# Designing a helical minibinder for a YbjN domain-containing protein

A tyrosine on a helix near the target's C-terminus offers a broad aromatic ring among leucine, glycine and charged neighbours. The target is a bacterial YbjN domain-containing protein, and the binder is an 85-residue helical miniprotein. Structures and binding effects here are predicted, not measured, and may be mistaken.

Target sequence: MDWITEAKRLFRMEKPEHFTNYRHCEECEEHDQTLIGATLDSIGLEELGNPGWDPICFATNEGKKYYMPALIRLSLETLDNDFYFAQLLFHLEYDGENNDLFLSCSPEQRAFIGSFIEFFVLNHAEALEQNYSDSEALRAYGIWSKTPE

Starting binder: PSTFIKGGIYFLKMMKKFVGDMKDKNPENIGKLKVFKKAAIDIYERLKEEIEKIEDKKERKETKEEAKELYAEVMEVLDEWNLDN

Modelled complex:
Amino acid sequence: MDWITEAKRLFRMEKPEHFTNYRHCEECEEHDQTLIGATLDSIGLEELGNPGWDPICFATNEGKKYYMPALIRLSLETLDNDFYFAQLLFHLEYDGENNDLFLSCSPEQRAFIGSFIEFFVLNHAEALEQNYSDSEALRAYGIWSKTPE
Amino acid sequence: PSTFIKGGIYFLKMMKKFVGDMKDKNPENIGKLKVFKKAAIDIYERLKEEIEKIEDKKERKETKEEAKELYAEVMEVLDEWNLDN
Repeated sequence: MDWITEAKRLFRMEKPEHFTNYRHCEECEEHDQTLIGATLDSIGLEELGNPGWDPICFATNEGKKYYMPALIRLSLETLDNDFYFAQLLFHLEYDGENNDLFLSCSPEQRAFIGSFIEFFVLNHAEALEQNYSDSEALRAYGIWSKTPE
Repeated sequence: PSTFIKGGIYFLKMMKKFVGDMKDKNPENIGKLKVFKKAAIDIYERLKEEIEKIEDKKERKETKEEAKELYAEVMEVLDEWNLDN
């Protein structure tokens, strides 16, 4: 499966005018401007690769969905260093089953994310272990691979 | 062995460790364990198919025994939770 092409299909949407609660504080506004100024195909680790200054942490669910194809791309591009998948896992598994992004996604979007985590574990297990991310991957997998009632 | 075979065996090892560390029998944990049980069954069936494609007889036999033992261990840990009740 071409994961990036499929992500672009399933998460296709118009670019939001704003990505964060930008009126709340200077930090929110700065992250909003970063995400507004980037493009889906060009955004990279320069914008997203610092866990201590991560615009995606401040993004609305719509903002996260818009950039999901880029998060998938970065996860695949950084297996050997900077390991962006670990940051993606944080966005997918925080708050467990109450994860706002998960709750906001369609069944097809949820299934896609679950399949991507499974693929990553099956094909990049050593990278997960070396980056201490195997527990996070399983927690996220348990959330996103849950079948609807 | 292929990338899928190595990854599938690793996935089962991760599941065994994760399930073995899980202590609290609550609805959220039971839900996760049901996901893992379904995945373990599917992964093991796919592993069996790919292992049979291994050309070297010794490697095929050793890999088959490793996967079989690991799957049995994963299912033993999962069955302690009585997920089908």

The binder meets the target with its first two helices. From helix 1, F4 rests on target L122, Y10 on A125 and E129, and F11 on E118, V121, L122, L138 and Y141, while M14 and F18 both reach L138. From helix 2, V35, F36 and A39 gather around target Y141.

Every mutation is in the binder. Each variant is made from, and compared with, the current lead, which is initially the starting design.

## E28Q and R46E

Problem: Binder E28 lies against target E97, a like charge, and R46 grazes target E118 and L122. What follows from E28Q with R46E?

Solution: Predicted binding is much weaker, and both are dropped. The variant has no reliable pose. Placing an acid near E118 may outweigh any relief of repulsion at E97, but the two effects cannot be separated.

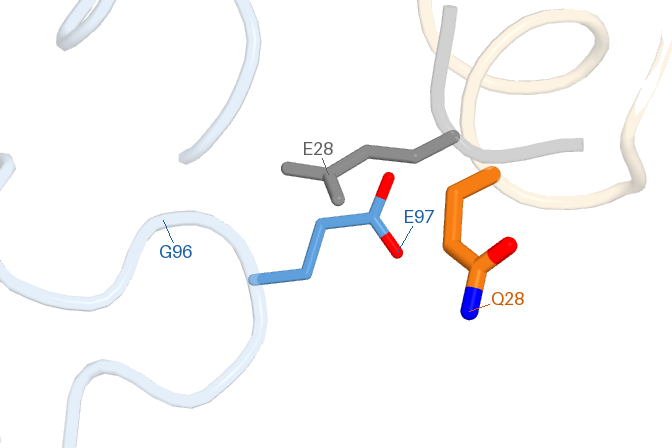
E28Q beside target G96 and E97, with the old side chain gray, the new one orange and target residues blue. The close-ups each come from a single predicted structure, whose polar contacts are dashed; a bond that most other predictions lack is treated as absent in the text.

## R46I

Problem: R46 makes only light contact with target E118 and L122. How does R46I fare on its own?

Solution: It is predicted to impair binding greatly and is discarded. No dependable pose emerges. Isoleucine could suit a leucine neighbour, but it cannot attract E118, so the arginine's charge and reach probably matter more than its light contact suggests.

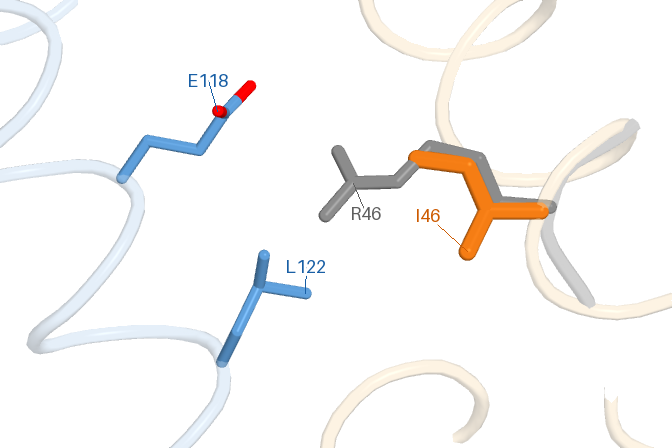
R46I near target E118 and L122, overlaid on the earlier pose.

## M15L

Problem: M15, in helix 1, just brushes target L138. What does M15L do?

Solution: Predicted binding is weaker, so methionine stays. The binder's placement becomes uncertain. Branched leucine may fit less easily than flexible methionine, though so faint a contact explains little.

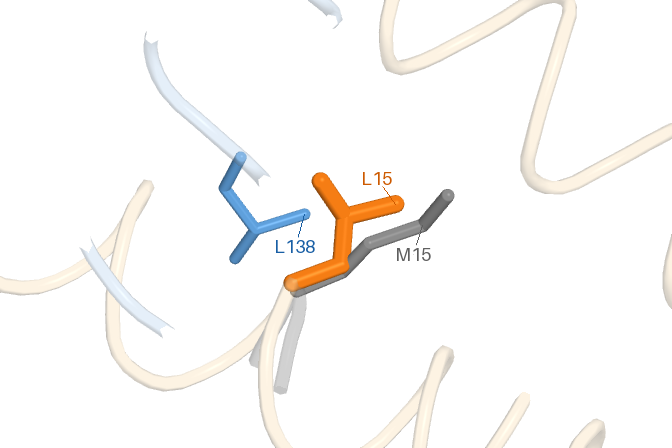
M15L beside target L138.

## F36L and L78F

Problem: F36 packs against target L138, Y141 and G142, while L78, in helix 3, has no consistent target contact. What is the effect of F36L with L78F?

Solution: The pair is predicted to impair binding and is not kept. Without a trustworthy pose, the cause could be lost interface packing at 36, a disturbed fold around 78, or both.

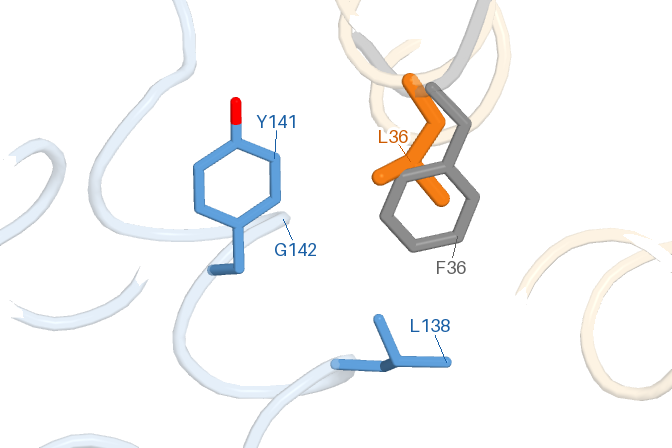
F36L against target L138, Y141 and G142, overlaid on the earlier pose.

## F36L

Problem: What happens when F36L alone changes the residue facing target L138, Y141 and G142?

Solution: Again predicted binding is weaker and the pose unsettled, so F36 remains. This mutation suffices for a loss without L78F. Leucine is hydrophobic too, which suggests that the patch needs the size or flat face of the ring.

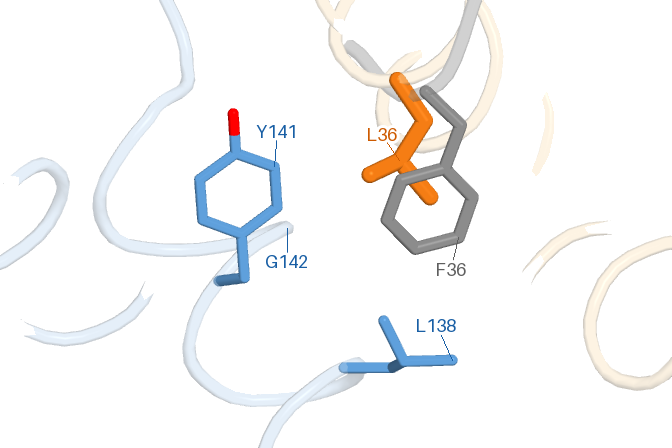
The single mutation F36L with target L138, Y141 and G142, overlaid on the earlier pose.

## F11L, E28W and F36E

Problem: F11 spans target E118, V121, L122, L138 and Y141, E28 touches E97, and F36 covers L138, Y141 and G142. How do F11L, E28W and F36E perform together?

Solution: They are predicted to impair binding severely, and the current lead stands. No credible pose is found. Removing two central rings and setting a charge against a nonpolar patch are plausible causes, but no single mutation can be blamed.

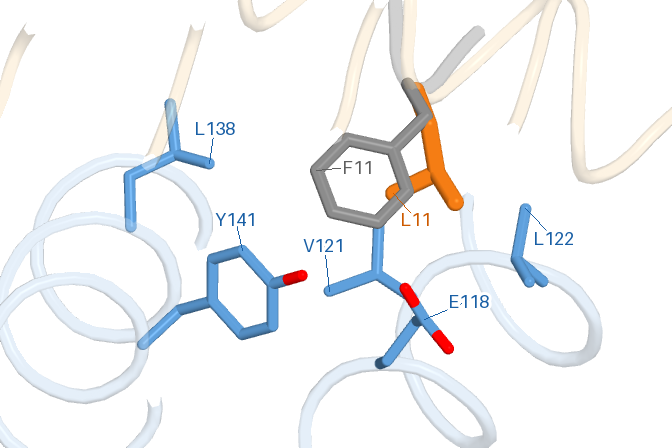
F11L among target E118, V121, L122, L138 and Y141, overlaid on the earlier pose.

## K32Y

Problem: K32, in helix 2, rests on target G142. What comes of K32Y?

Solution: Predicted binding is much stronger, and this variant becomes the current lead. Y32 keeps the G142 contact and adds I143, while binder V35 now also meets G142. Glycine has no side chain, so it probably leaves a shallow surface that a flat ring covers better than a flexible, charged lysine.

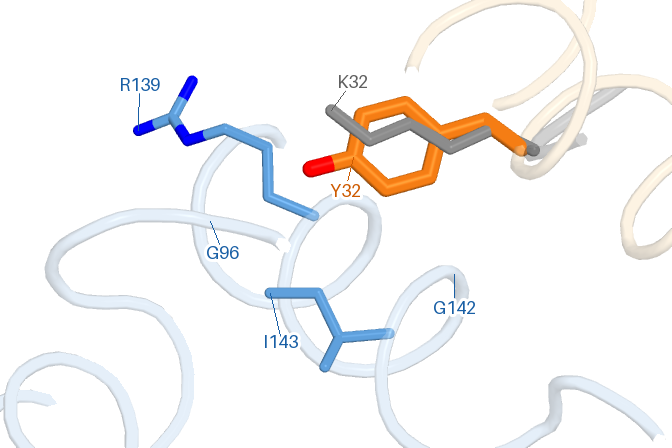
K32Y with target G96, R139, G142 and I143.

## G7M and Y32L

Problem: Binder G7 lies just within reach of target V121, L122 and A125, and Y32 covers G142 and I143. What do G7M and Y32L do?

Solution: A large drop in predicted binding rules out the pair. The modelled pose is unreliable. Methionine may crowd a spot where helix 1 runs close to the target, and leucine may cover G142 poorly; either could be responsible.

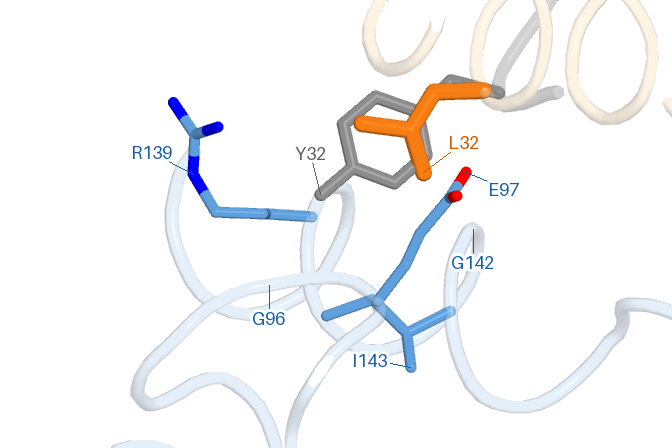
Y32L with target G96, E97, R139, G142 and I143.

## F36E and A39G

Problem: In the current lead, F36 contacts target L138 and Y141, and A39 also touches Y141. What results from F36E with A39G?

Solution: Predicted binding is far weaker, and neither is retained. The binder finds no well-defined position. Both mutations strip nonpolar surface from around Y141, and glycine can loosen a helix, which together could explain the loss.

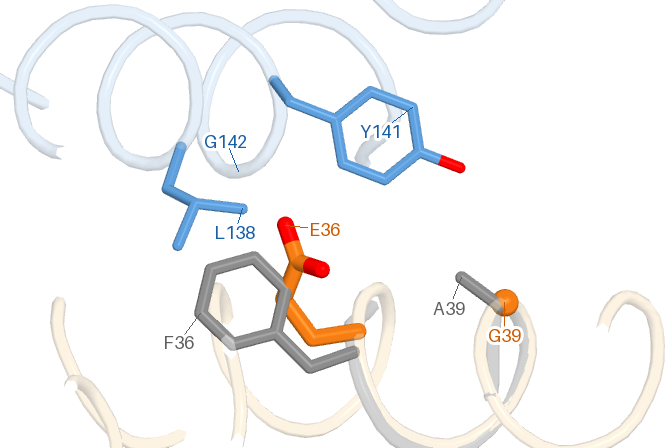
F36E and A39G near target L138, Y141 and G142, overlaid on the earlier pose.

## P27R and E28H

Problem: P27 has no lasting target contact, and E28 lies against target E97. How does P27R with E28H compare?

Solution: The combination is predicted to impair binding sharply and is set aside. Neither new residue holds a target contact. Binder V35 loses G142, and D42 is no longer close to the like charge of target E118. Helix 2 seems to shift, so moving like charges apart need not mean a better fit.

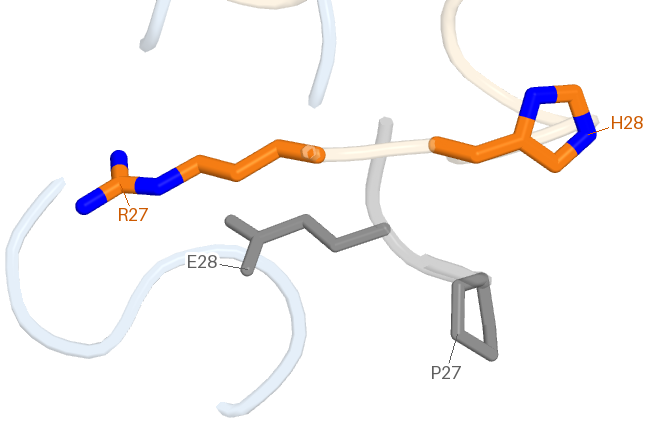
E28H and P27R, with the old binder overlaid on the new pose and no target residue near enough to draw.

## N82G

Problem: N82 sits in the binder's C-terminal loop, with no regular target contact. What does N82G change?

Solution: Predicted binding is essentially unchanged, and the current lead keeps N82. Glycine makes no stable contact either, as fits a position outside the interface.

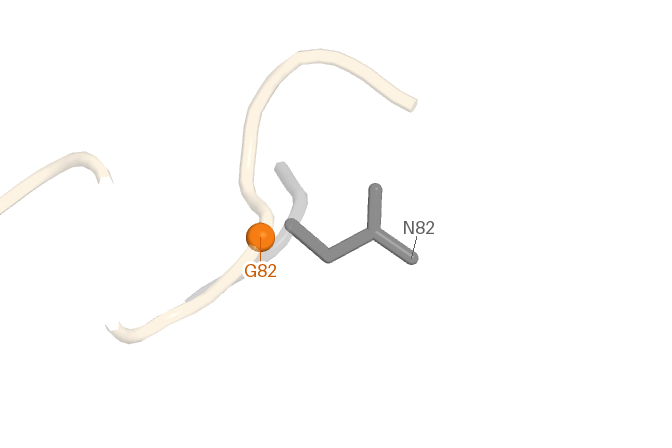
N82G, with no target residue near enough to draw.

## T3I

Problem: T3, at the start of helix 1, packs against target N123. What is the effect of T3I?

Solution: Predicted binding stays about level, so the mutation is not adopted. Isoleucine touches the same residue. Both side chains branch at the beta carbon, and extra hydrophobicity probably earns little against a polar asparagine.

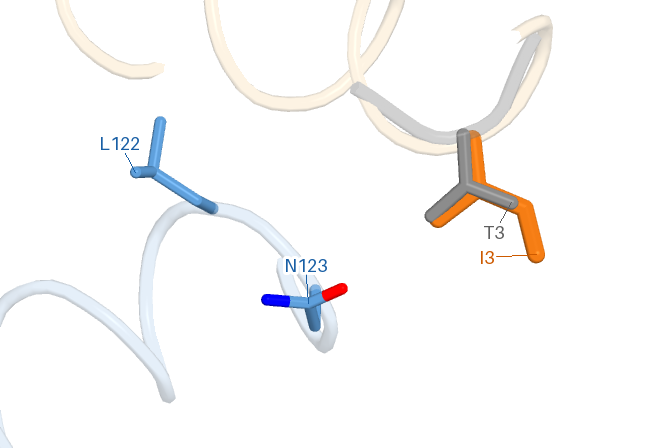
T3I beside target L122 and N123.

## I5V, G8A and K37Y

Problem: Binder I5 and K37 make no sustained target contact, and G8 skims target L122. How do I5V, G8A and K37Y fare?

Solution: The set is predicted to improve binding, and all three join the current lead. A8 still only skims L122, and V5 and Y37 stay off the target, so contacts do not explain the gain. Alanine may steady helix 1 better than glycine, but its share is unknown.

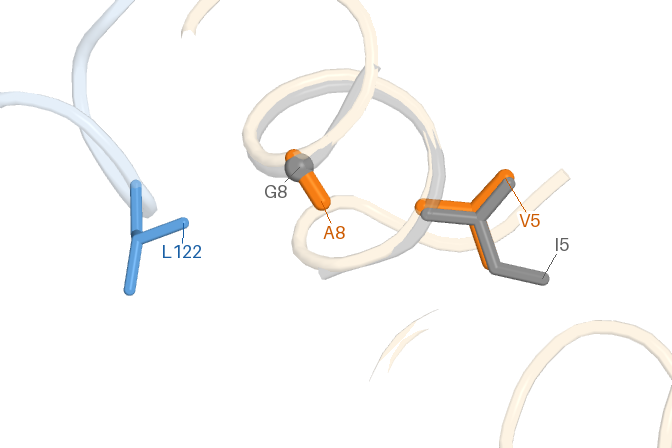
G8A and I5V, with target L122.

## P27E and L33A

Problem: P27 now grazes target E97, while L33 has no persistent target contact. What follows from P27E with L33A?

Solution: Predicted binding is stronger, and both carry forward in the current lead. Neither new residue engages the target. However, binder Y10 gains packing on V121 and L128 and a hydrogen bond to D134, while M14 loses V121. The pair may act indirectly, letting the helices settle differently.

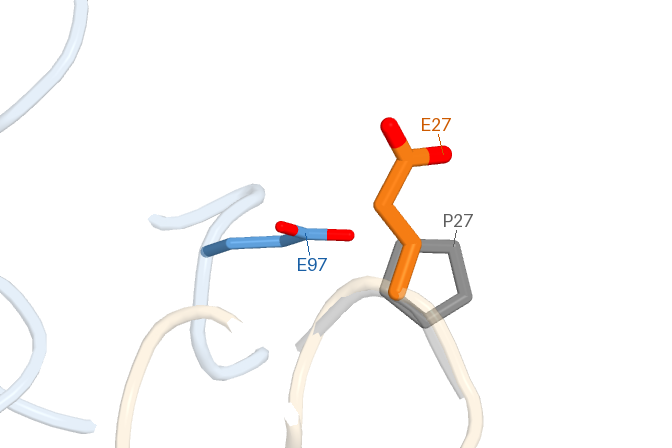
P27E with target E97.

## F18Q, E28S and R46Y

Problem: F18 packs on target L138 and R139. E28 now hydrogen-bonds to the backbone of target E97 despite their like charges, and R46 forms a salt bridge with E118. What do F18Q, E28S and R46Y do?

Solution: Predicted binding is much weaker, leaving the current lead in place. Q18 only brushes L138 and R139, S28 grazes E97 and K146, and Y46 has no stable contact. Binder Y10 also loses L128, V35 loses G142, and D42 parts from E118. Giving up ring packing, a hydrogen bond and a salt bridge at once likely loosens the whole interface.

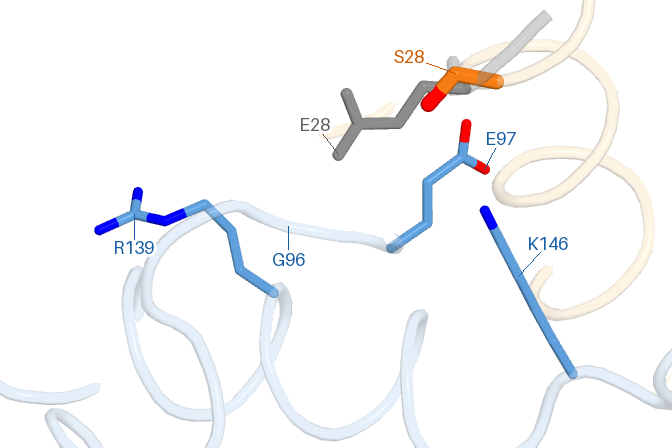
E28S with target G96, E97, R139 and K146.

## S2N, G7E and G31K

Problem: S2, in the N-terminal loop, has no settled target contact. G7 lightly touches target V121, L122 and A125, and G31 lightly touches K146. How do S2N, G7E and G31K perform?

Solution: They are predicted to impair binding heavily and are dropped. N2 stays off the target, but E7 packs on L122 and N123 and hydrogen-bonds to the A125 backbone. K31 forms a salt bridge with E97 and packs on K146, and Y32 reaches R139. Meanwhile T3 loses N123, and Y10 loses V121 and L128. Larger side chains at the glycine positions may push helix 1 out of place, costing more than the new contacts supply.

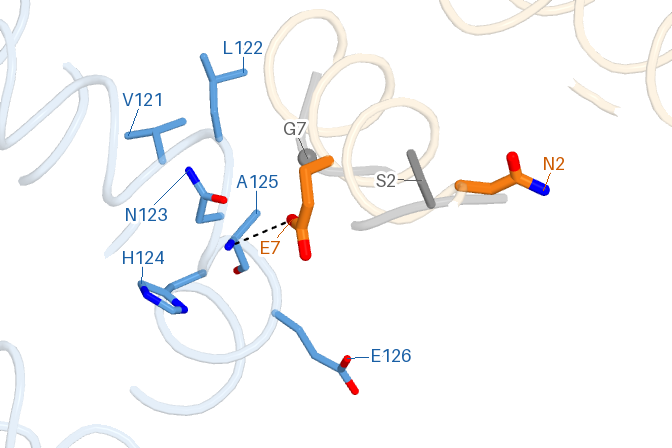
G7E and S2N, with target V121, L122, N123, H124, A125 and E126.

## The final design

The best design carries I5V, G8A, P27E, K32Y, L33A and K37Y. Its predicted binding is much stronger than that of the start, and its interface is modelled with confidence.

Final binder: PSTFVKGAIYFLKMMKKFVGDMKDKNEENIGYAKVFYKAAIDIYERLKEEIEKIEDKKERKETKEEAKELYAEVMEVLDEWNLDN

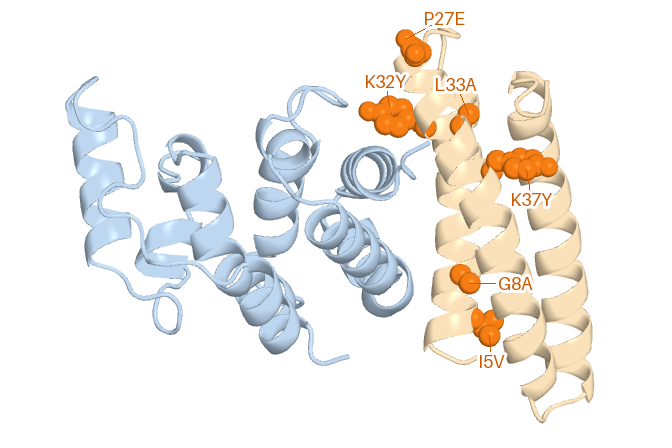
The final complex, with the target pale blue, the binder pale orange and side chains that differ from the start as orange spheres.

## What this target wants from a binder

The predictions favor aromatic rings along the target's helical surface. Single mutations support tyrosine at binder position 32, over target G142 and I143, and phenylalanine at 36, against L138 and Y141. F11 and F18 extend the packing around L138, F4 covers L122, and Y10 pairs packing with a hydrogen bond to D134, though none is tested alone. The smaller V35 and A39 complete the cover of Y141.

The predictions also favor arginine at 46, opposite target E118, and methionine over leucine at 15. Glutamate at 28 seems worth keeping for its hydrogen bond to the E97 backbone, although it is only ever replaced alongside other mutations.

Avoid shrinking or charging the central aromatic positions, or removing the positive charge at 46. Be wary of large side chains at 7 and 31, which appear only in combinations that weaken predicted binding. Positions 3 and 82 tolerate the changes tried, and residues off the interface may help by shaping the helices that present these side chains.